# A nanobody against a Rhodobacterales quinone reductase

Target, quinone reductase from Rhodobacterales: MAKMTLAALSGSLRAGSMSTQMRDTLPELAPDGMQVDCVDIHDVPLFNEDLRVEGVSPPAVARICNALAQADGIVICSPEHNRSVPGVLKMVTDWASTEKGAPLKGKPMVVLTQSSGARGGNLAHYAWRQILSVIGADVVVGPDVSIGLMQDKLQDGRVVDDRARDQIARQLDLLAARIELRRR

Starting nanobody (both chains are numbered sequentially): EVQLVESGGGLVQAGGSLRLSCAASGRTDEIAIMGWFRQAPGKERTFVARIGWIMGMTYYADSVKGRFTISRDNAKNTVYLQMNSLKPEDTAIYYCAAETASPGGDNIDYWGQGTQVTVSS

Structure prediction before any mutation:
Amino acid sequence: MAKMTLAALSGSLRAGSMSTQMRDTLPELAPDGMQVDCVDIHDVPLFNEDLRVEGVSPPAVARICNALAQADGIVICSPEHNRSVPGVLKMVTDWASTEKGAPLKGKPMVVLTQSSGARGGNLAHYAWRQILSVIGADVVVGPDVSIGLMQDKLQDGRVVDDRARDQIARQLDLLAARIELRRR
Amino acid sequence: EVQLVESGGGLVQAGGSLRLSCAASGRTDEIAIMGWFRQAPGKERTFVARIGWIMGMTYYADSVKGRFTISRDNAKNTVYLQMNSLKPEDTAIYYCAAETASPGGDNIDYWGQGTQVTVSS
Repeated sequence: MAKMTLAALSGSLRAGSMSTQMRDTLPELAPDGMQVDCVDIHDVPLFNEDLRVEGVSPPAVARICNALAQADGIVICSPEHNRSVPGVLKMVTDWASTEKGAPLKGKPMVVLTQSSGARGGNLAHYAWRQILSVIGADVVVGPDVSIGLMQDKLQDGRVVDDRARDQIARQLDLLAARIELRRR
Repeated sequence: EVQLVESGGGLVQAGGSLRLSCAASGRTDEIAIMGWFRQAPGKERTFVARIGWIMGMTYYADSVKGRFTISRDNAKNTVYLQMNSLKPEDTAIYYCAAETASPGGDNIDYWGQGTQVTVSS
């Protein structure tokens, strides 16, 4: 049986956000052998390379980027803020792109977006693909998961809608295949 | 560039069983998901079952849960659908499908030609 560790990020800092509820659903959708580490990013500072002193990154950056580096794959659960990516998650990727060890370069990743409107954050989704392309991440290509009307698909802090759960689970299966291919 | 060949269809009495097979060839190293769909006369193709190729997790349509079992043989690049307690409503053309997770390329759905399953009352 294959064993894998995923790092999962939410692009919203507020407790109980829809993106955080989507992220928090990932462990129960993951098959046996796939461990999902939900990585807290709320303490990441604004990107500023002056905060690296003698090559030492801020503690939050070091913690987050170490989790990203250790993971076999990464899941981004992102809202859409003003037709684009959320600022906090942009700061994480900005820091990671300049960190020693390049934790996102070549890393298998999936992008999941959601919104309260019908379009499911599809513009944030496209923006993530642009950002991650220049970073050199190995984003799984295929049907975009951009879940609209997300407020109707949640209960008790989890995604309960069967179709939304199926869309997310398919992405985890695609990610597992990409991780395995890279191990060859 | 993945080719899928189904076998095992046929005529069976209600309450009976059939086992469908789907052998994959070509660029099978990129297969992420394999599964079965079916198309009843005059209706749209509908999902039956799928299996995550790497981790082996299975998923079923409600209409077949408890009666059908999807499984795989990685050494033969083959998926199976064991169909038990068959009903006339299961009569359809059954299609094998595969999805790949290609690096930087298109995720392409591949389909077999289909195999007829007919369940007589």

All structures and outcomes here come from computational prediction, not from measurement.

## The binder's loops at the interface

Problem 1. The starting design is the first template. What does M55K/D106V do to it?

Solution. The pair is far inferior by the score, with no reliable pose. The binder's Met55, in CDR2, lies against target Ala2, Met4, Pro31, Gly33 and Met34, while its Asp106, in CDR3, has no lasting contact. A charge probably suits that nonpolar patch poorly, though neither mutation is isolated. The template changes only when a round comes out ahead.

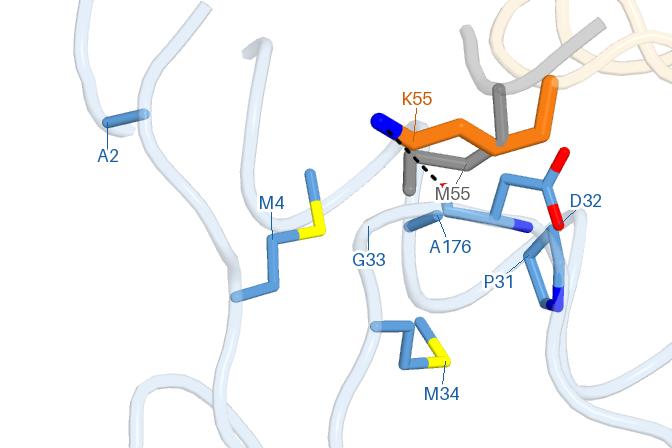
M55K near target Met4, Pro31 and Met34, with the old side chain gray, the new one orange and target residues blue. Here and below, any dashes link polar atoms that lie close in one sampled model; some don't hold up in repeat predictions, and the text doesn't count them.

Problem 2. How does D29E/A32H/T100F fare?

Solution. It falls far behind in the prediction, and its placement is uncertain. In CDR1, Asp29 pairs with target Arg184 and Ala32 rests on target Leu174, which CDR3's Thr100 grazes. Two new rings may crowd that leucine.

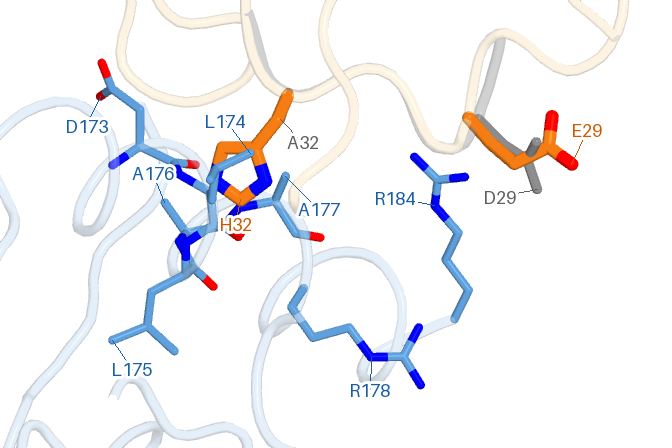
A32H and D29E, overlaid on the template's pose, near target Leu174 and Arg184.

Problem 3. What about A32Y/R50Y/G105Y?

Solution. The modelled interaction gets much weaker, leaving no trustworthy pose. Tyrosines replace small Ala32, Gly105 (which brushes target Val141) and CDR2's Arg50 (which forms a salt bridge with target Asp166). Added bulk is a plausible cause.

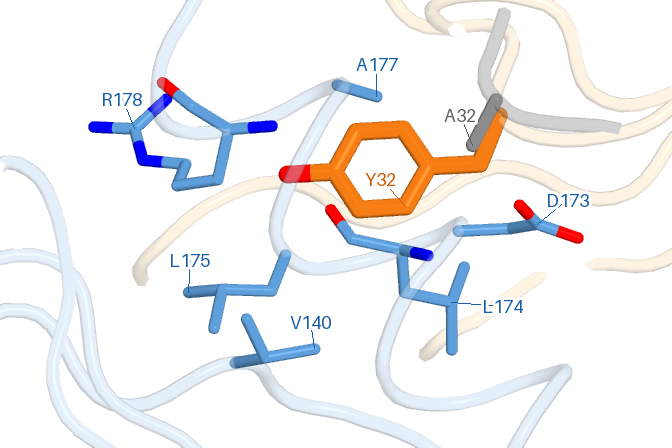
A32Y, overlaid on the template's pose, near target Leu174 and Ala177.

Problem 4. What follows from G52K/M55N, both in CDR2?

Solution. The variant comes out far behind and cannot be placed reliably. Gly52 skims target Asp173 and may leave no room for lysine, while polar asparagine seems a poor substitute for Met55 on its nonpolar patch.

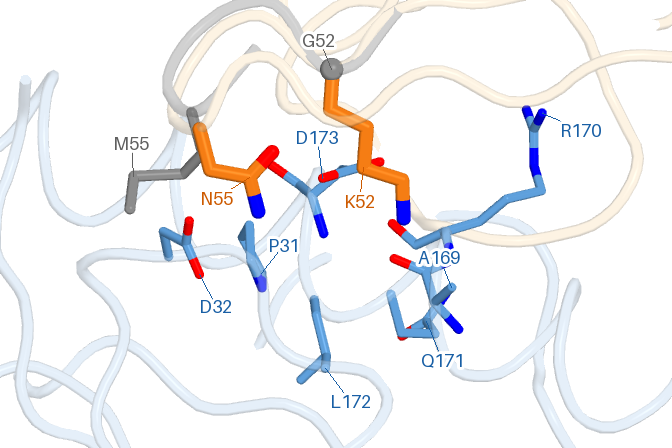
M55N and G52K, overlaid on the template's pose, near target Pro31 and Asp173.

Problem 5. How does I33L/Y59T compare?

Solution. By the score it is much inferior, without a dependable pose. CDR1's Ile33 sits on target helix residues Arg170, Asp173 and Leu174; CDR2's Tyr59 covers target Ala169 and hydrogen-bonds to Asp173. Leucine branches differently and threonine has less reach, so either could loosen the fit.

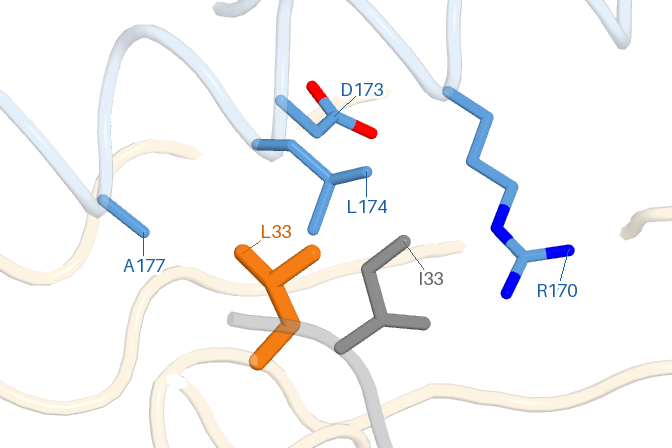
I33L beside target Arg170, Asp173 and Leu174.

## CDR3 and the target helix

Problem 6. What does E99W/P103D do?

Solution. Predicted binding is much weaker, and the pose is in doubt. Tryptophan cannot replace the salt bridge from binder Glu99 to target Arg170. Losing Pro103, which just reaches target Arg178, may also relax the loop.

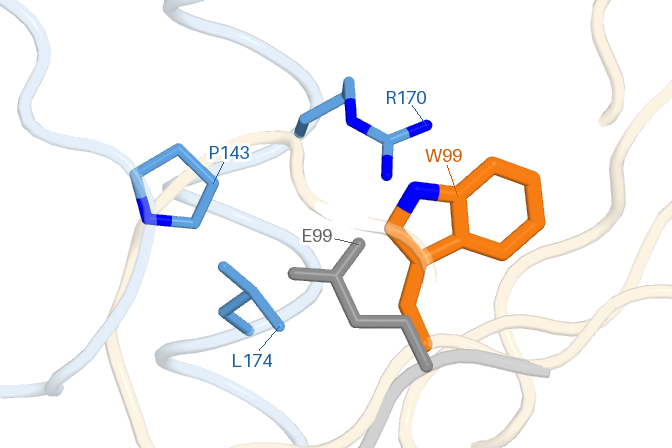
E99W, overlaid on the template's pose, near target Pro143, Arg170 and Leu174.

Problem 7. And E99D/A101L/D106Y?

Solution. This lands far behind in the prediction, with no settled pose. Aspartate keeps Glu99's charge but may be too short to reach target Arg170. Ala101, on target Ala177, and the uninvolved Asp106 also grow, so the cause is unresolved.

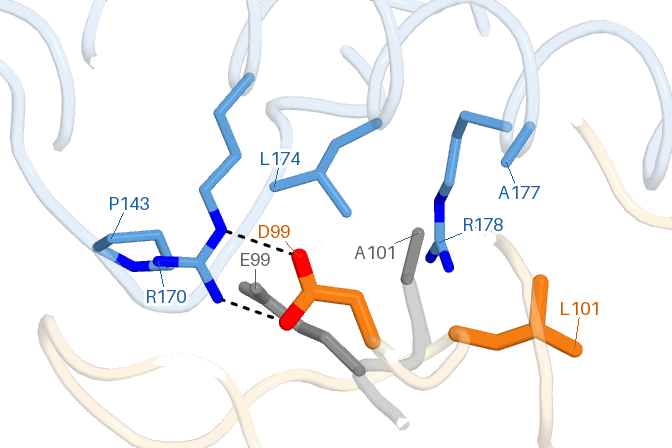
A101L and E99D near target Arg170, Leu174 and Ala177.

## CDR2 between the target's loop and helix

Problem 8. What is the effect of M57R?

Solution. M57R is superior by the score and becomes the template. Met57 lay only against target Pro31. Arginine keeps that contact, adds Leu29, and hydrogen-bonds to the backbone of target Glu28 and Leu29. Its long stem and polar tip apparently outweigh the like charge of nearby target Arg165. Binder Met55 also gains target Ala176.

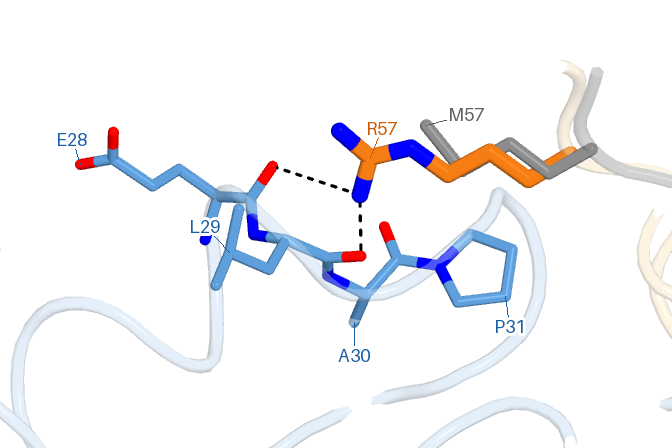
M57R beside target Glu28, Leu29 and Pro31.

Problem 9. What happens with R57L?

Solution. The modelled interaction weakens sharply, and no reliable pose remains. Leucine cannot make arginine's hydrogen bonds. Since nonpolar methionine was tolerated, leucine's shorter, branched shape probably matters too.

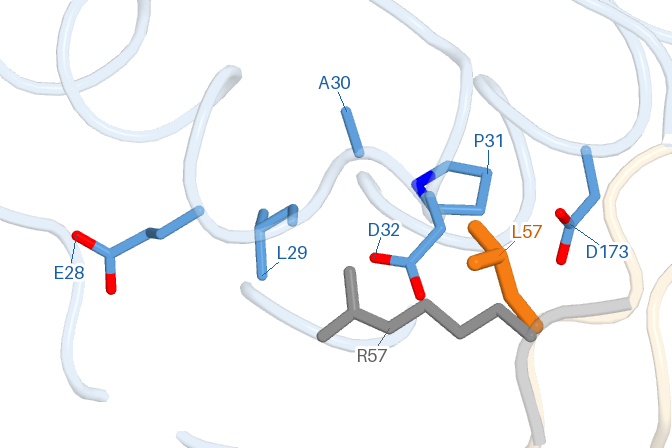
R57L, overlaid on the template's pose, near target Glu28, Leu29 and Pro31.

Problem 10. How does I33T/R50V fare?

Solution. It is far inferior by the score, its position unresolved. Threonine offers the target helix less nonpolar surface than Ile33, and valine lacks Arg50's reach toward target Asp166 and Arg170. Either could contribute.

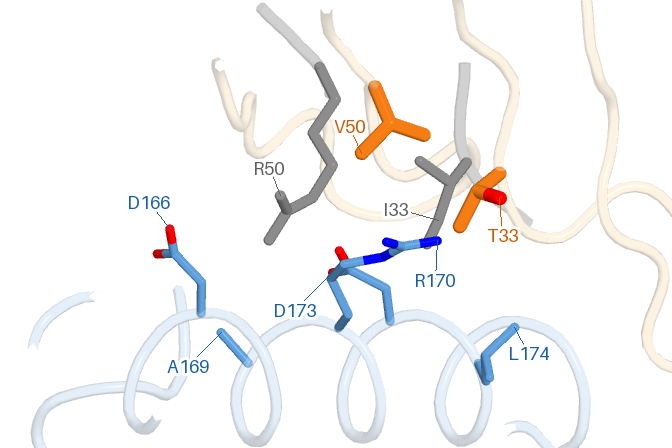
I33T and R50V near target Asp166, Arg170 and Leu174.

## Along the helix and the Val141 loop

Problem 11. What does I54V/N107V do?

Solution. The pair comes out ahead in the prediction and is carried forward. In CDR2, Val54 keeps isoleucine's contacts with target Ala176, Ala177 and Glu180. In CDR3, Val107 retains asparagine's contact with target Pro143, adds Leu174, and forms a backbone-to-backbone hydrogen bond with Val141. Binder Gly104 and Gly105 gain backbone hydrogen bonds to target Asp138 and Arg178. This suggests a better-seated CDR3, although neither mutation is tested alone.

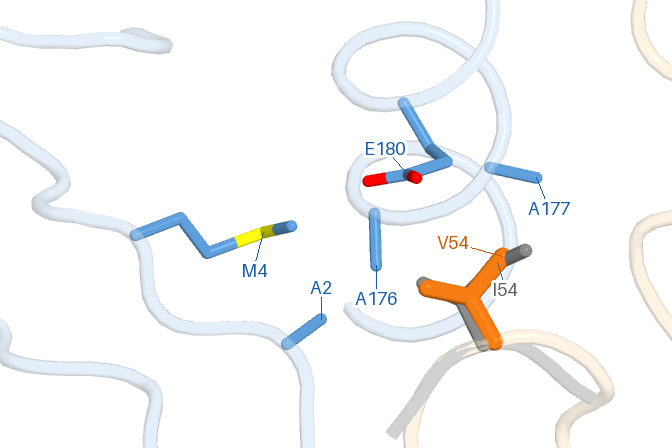
I54V beside target Ala176, Ala177 and Glu180.

Problem 12. What does A101L do by itself?

Solution. It is about level by the score, so the template stays. Where alanine only grazed the helix, leucine lies against target Ala177, Arg178 and Leu181. Meanwhile binder Arg57 shifts from target Leu29 and Pro31 toward Asp166 and Asp173, and Tyr59 leaves target Ala169. Gains and losses may cancel.

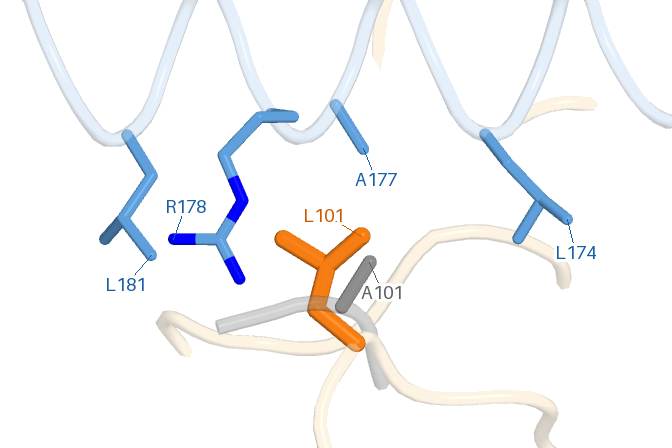
A101L among target Leu174, Ala177, Arg178 and Leu181.

Problem 13. What about E30I/A101L/I108V?

Solution. The modelled interaction gets stronger, and this is the new template. Leu101 makes the same helix contacts as in the previous round, and binder Pro103 meets target Val141. CDR1's position 30 still only brushes target Leu181, and CDR3's position 108 stays out of steady contact. Binder Asp29 and Arg57 lose hydrogen bonds, and Ile33 leaves target Leu174. With A101L neutral alone, its companions seem to matter, but the contacts do not show how.

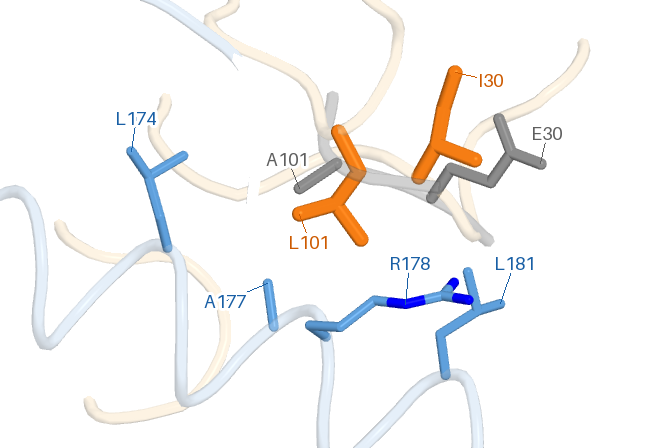
A101L and E30I near target Ala177, Arg178 and Leu181.

Problem 14. What does reversing a charge with D106R do?

Solution. The prediction is essentially unchanged, and the template stands. Asp106 had no lasting partner; arginine merely skims target Pro143, which binder Val107 stops covering. Charge seems to matter little here.

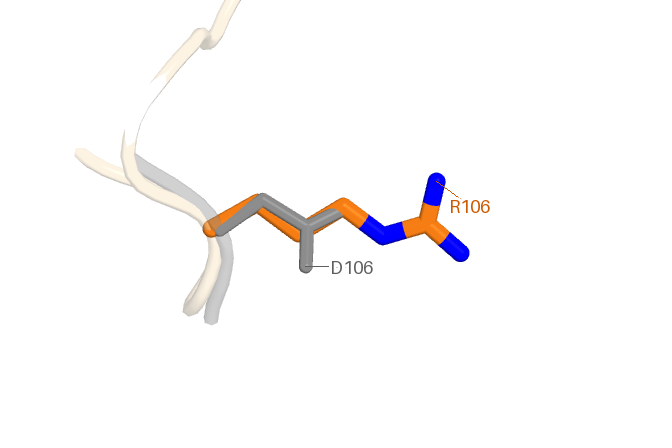
D106R, with no target residue close enough to be drawn.

## Around the helix and its neighbours

Problem 15. How does R50S/R57N compare?

Solution. It comes out far behind in the prediction. Ser50 hydrogen-bonds to target Arg170, Asn57 to target Asp173, and Tyr59 to the helix backbone. However, the two binder arginines had formed salt bridges with target Asp166 and Asp173, respectively. Short, neutral side chains apparently cannot compensate on this acidic stretch.

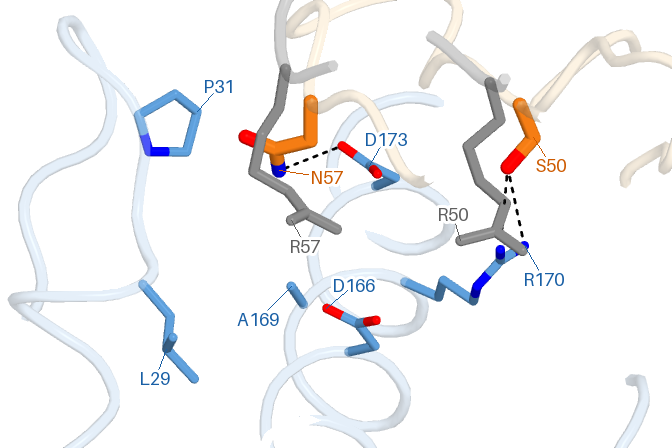
R57N and R50S near target Asp166, Arg170 and Asp173.

Problem 16. What is the effect of A32M?

Solution. A32M is greatly inferior by the score, with no dependable pose. Ala32 sits against target Leu174, and even flexible, nonpolar methionine appears too large. That fits the earlier histidine and tyrosine variants.

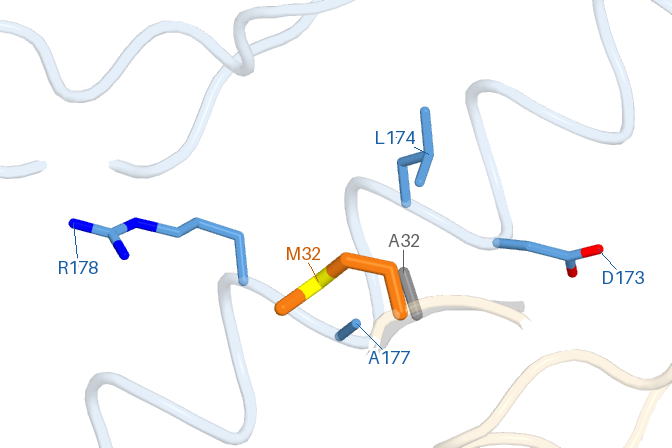
A32M near target Leu174, Ala177 and Arg178.

Problem 17. And P103I?

Solution. Here the modelled interaction gets weaker. Both residues lie against target Val141, so the contacts do not explain it. Proline may help hold CDR3 in shape.

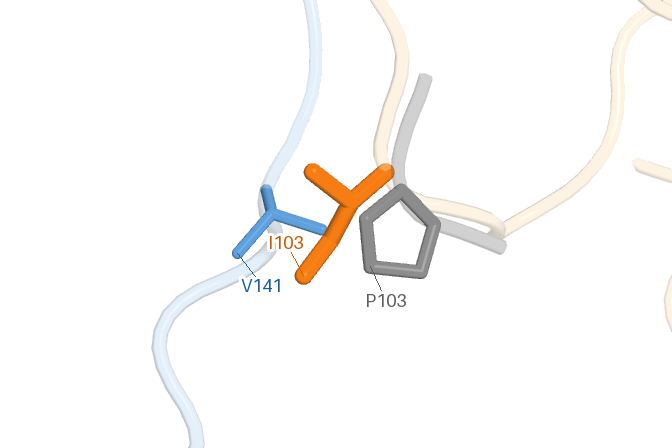
P103I beside target Val141.

Problem 18. What does R50K/Y59W do?

Solution. The pair is superior by the score and becomes the template. Tyr59 had been resting on target Asp166; tryptophan's broader ring covers Ala169 and Asp173. Binder Arg57 regains its hydrogen bond to the target's Leu29 backbone. Lys50 gives up the Asp166 salt bridge and remains near the like-charged target Arg170, while binder Ile33 and Val107 lose contact with target Arg170 and Pro143, respectively. The ring may drive the gain, but it is not isolated.

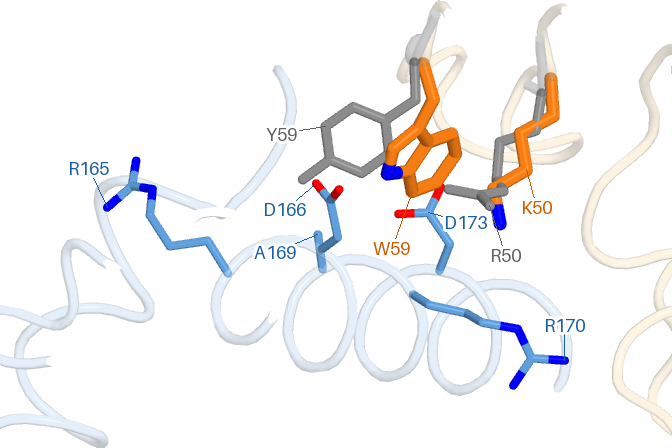
Y59W and R50K near target Asp166, Ala169, Arg170 and Asp173.

## What this target wants

The best design carries E30I/R50K/I54V/M57R/Y59W/A101L/N107V/I108V. It comes out far ahead of the start in the prediction, with a confidently modelled interface.

Final sequence: EVQLVESGGGLVQAGGSLRLSCAASGRTDIIAIMGWFRQAPGKERTFVAKIGWVMGRTWYADSVKGRFTISRDNAKNTVYLQMNSLKPEDTAIYYCAAETLSPGGDVVDYWGQGTQVTVSS

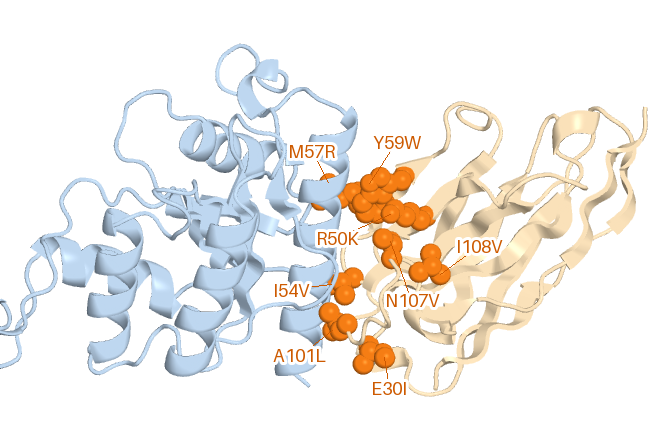
The final complex, with the target pale blue, the binder pale orange and side chains that differ from the start as orange spheres.

The predictions favor nonpolar cover along the target helix from Ala169 to Leu181, supplied by binder Ala32, Ile33, Val54, Trp59 and Leu101. On neighbouring target surfaces, they favor Met55 against Met4, Pro31 and Met34, and Pro103 against Val141.

Among charged residues, they favor binder Arg57, which reaches both target Asp173 and the Leu29 backbone, and Glu99 opposite target Arg170. Position 50 does best with a long, basic side chain, although its salt bridge proves dispensable.

The clearest things to avoid, each tested alone, are a bulky residue such as methionine at binder position 32, leucine at 57 and isoleucine at 103. Polar residues at 55, replacements for Ile33 or Glu99, and short side chains at 50 also fare poorly, but only ever in combination with other mutations.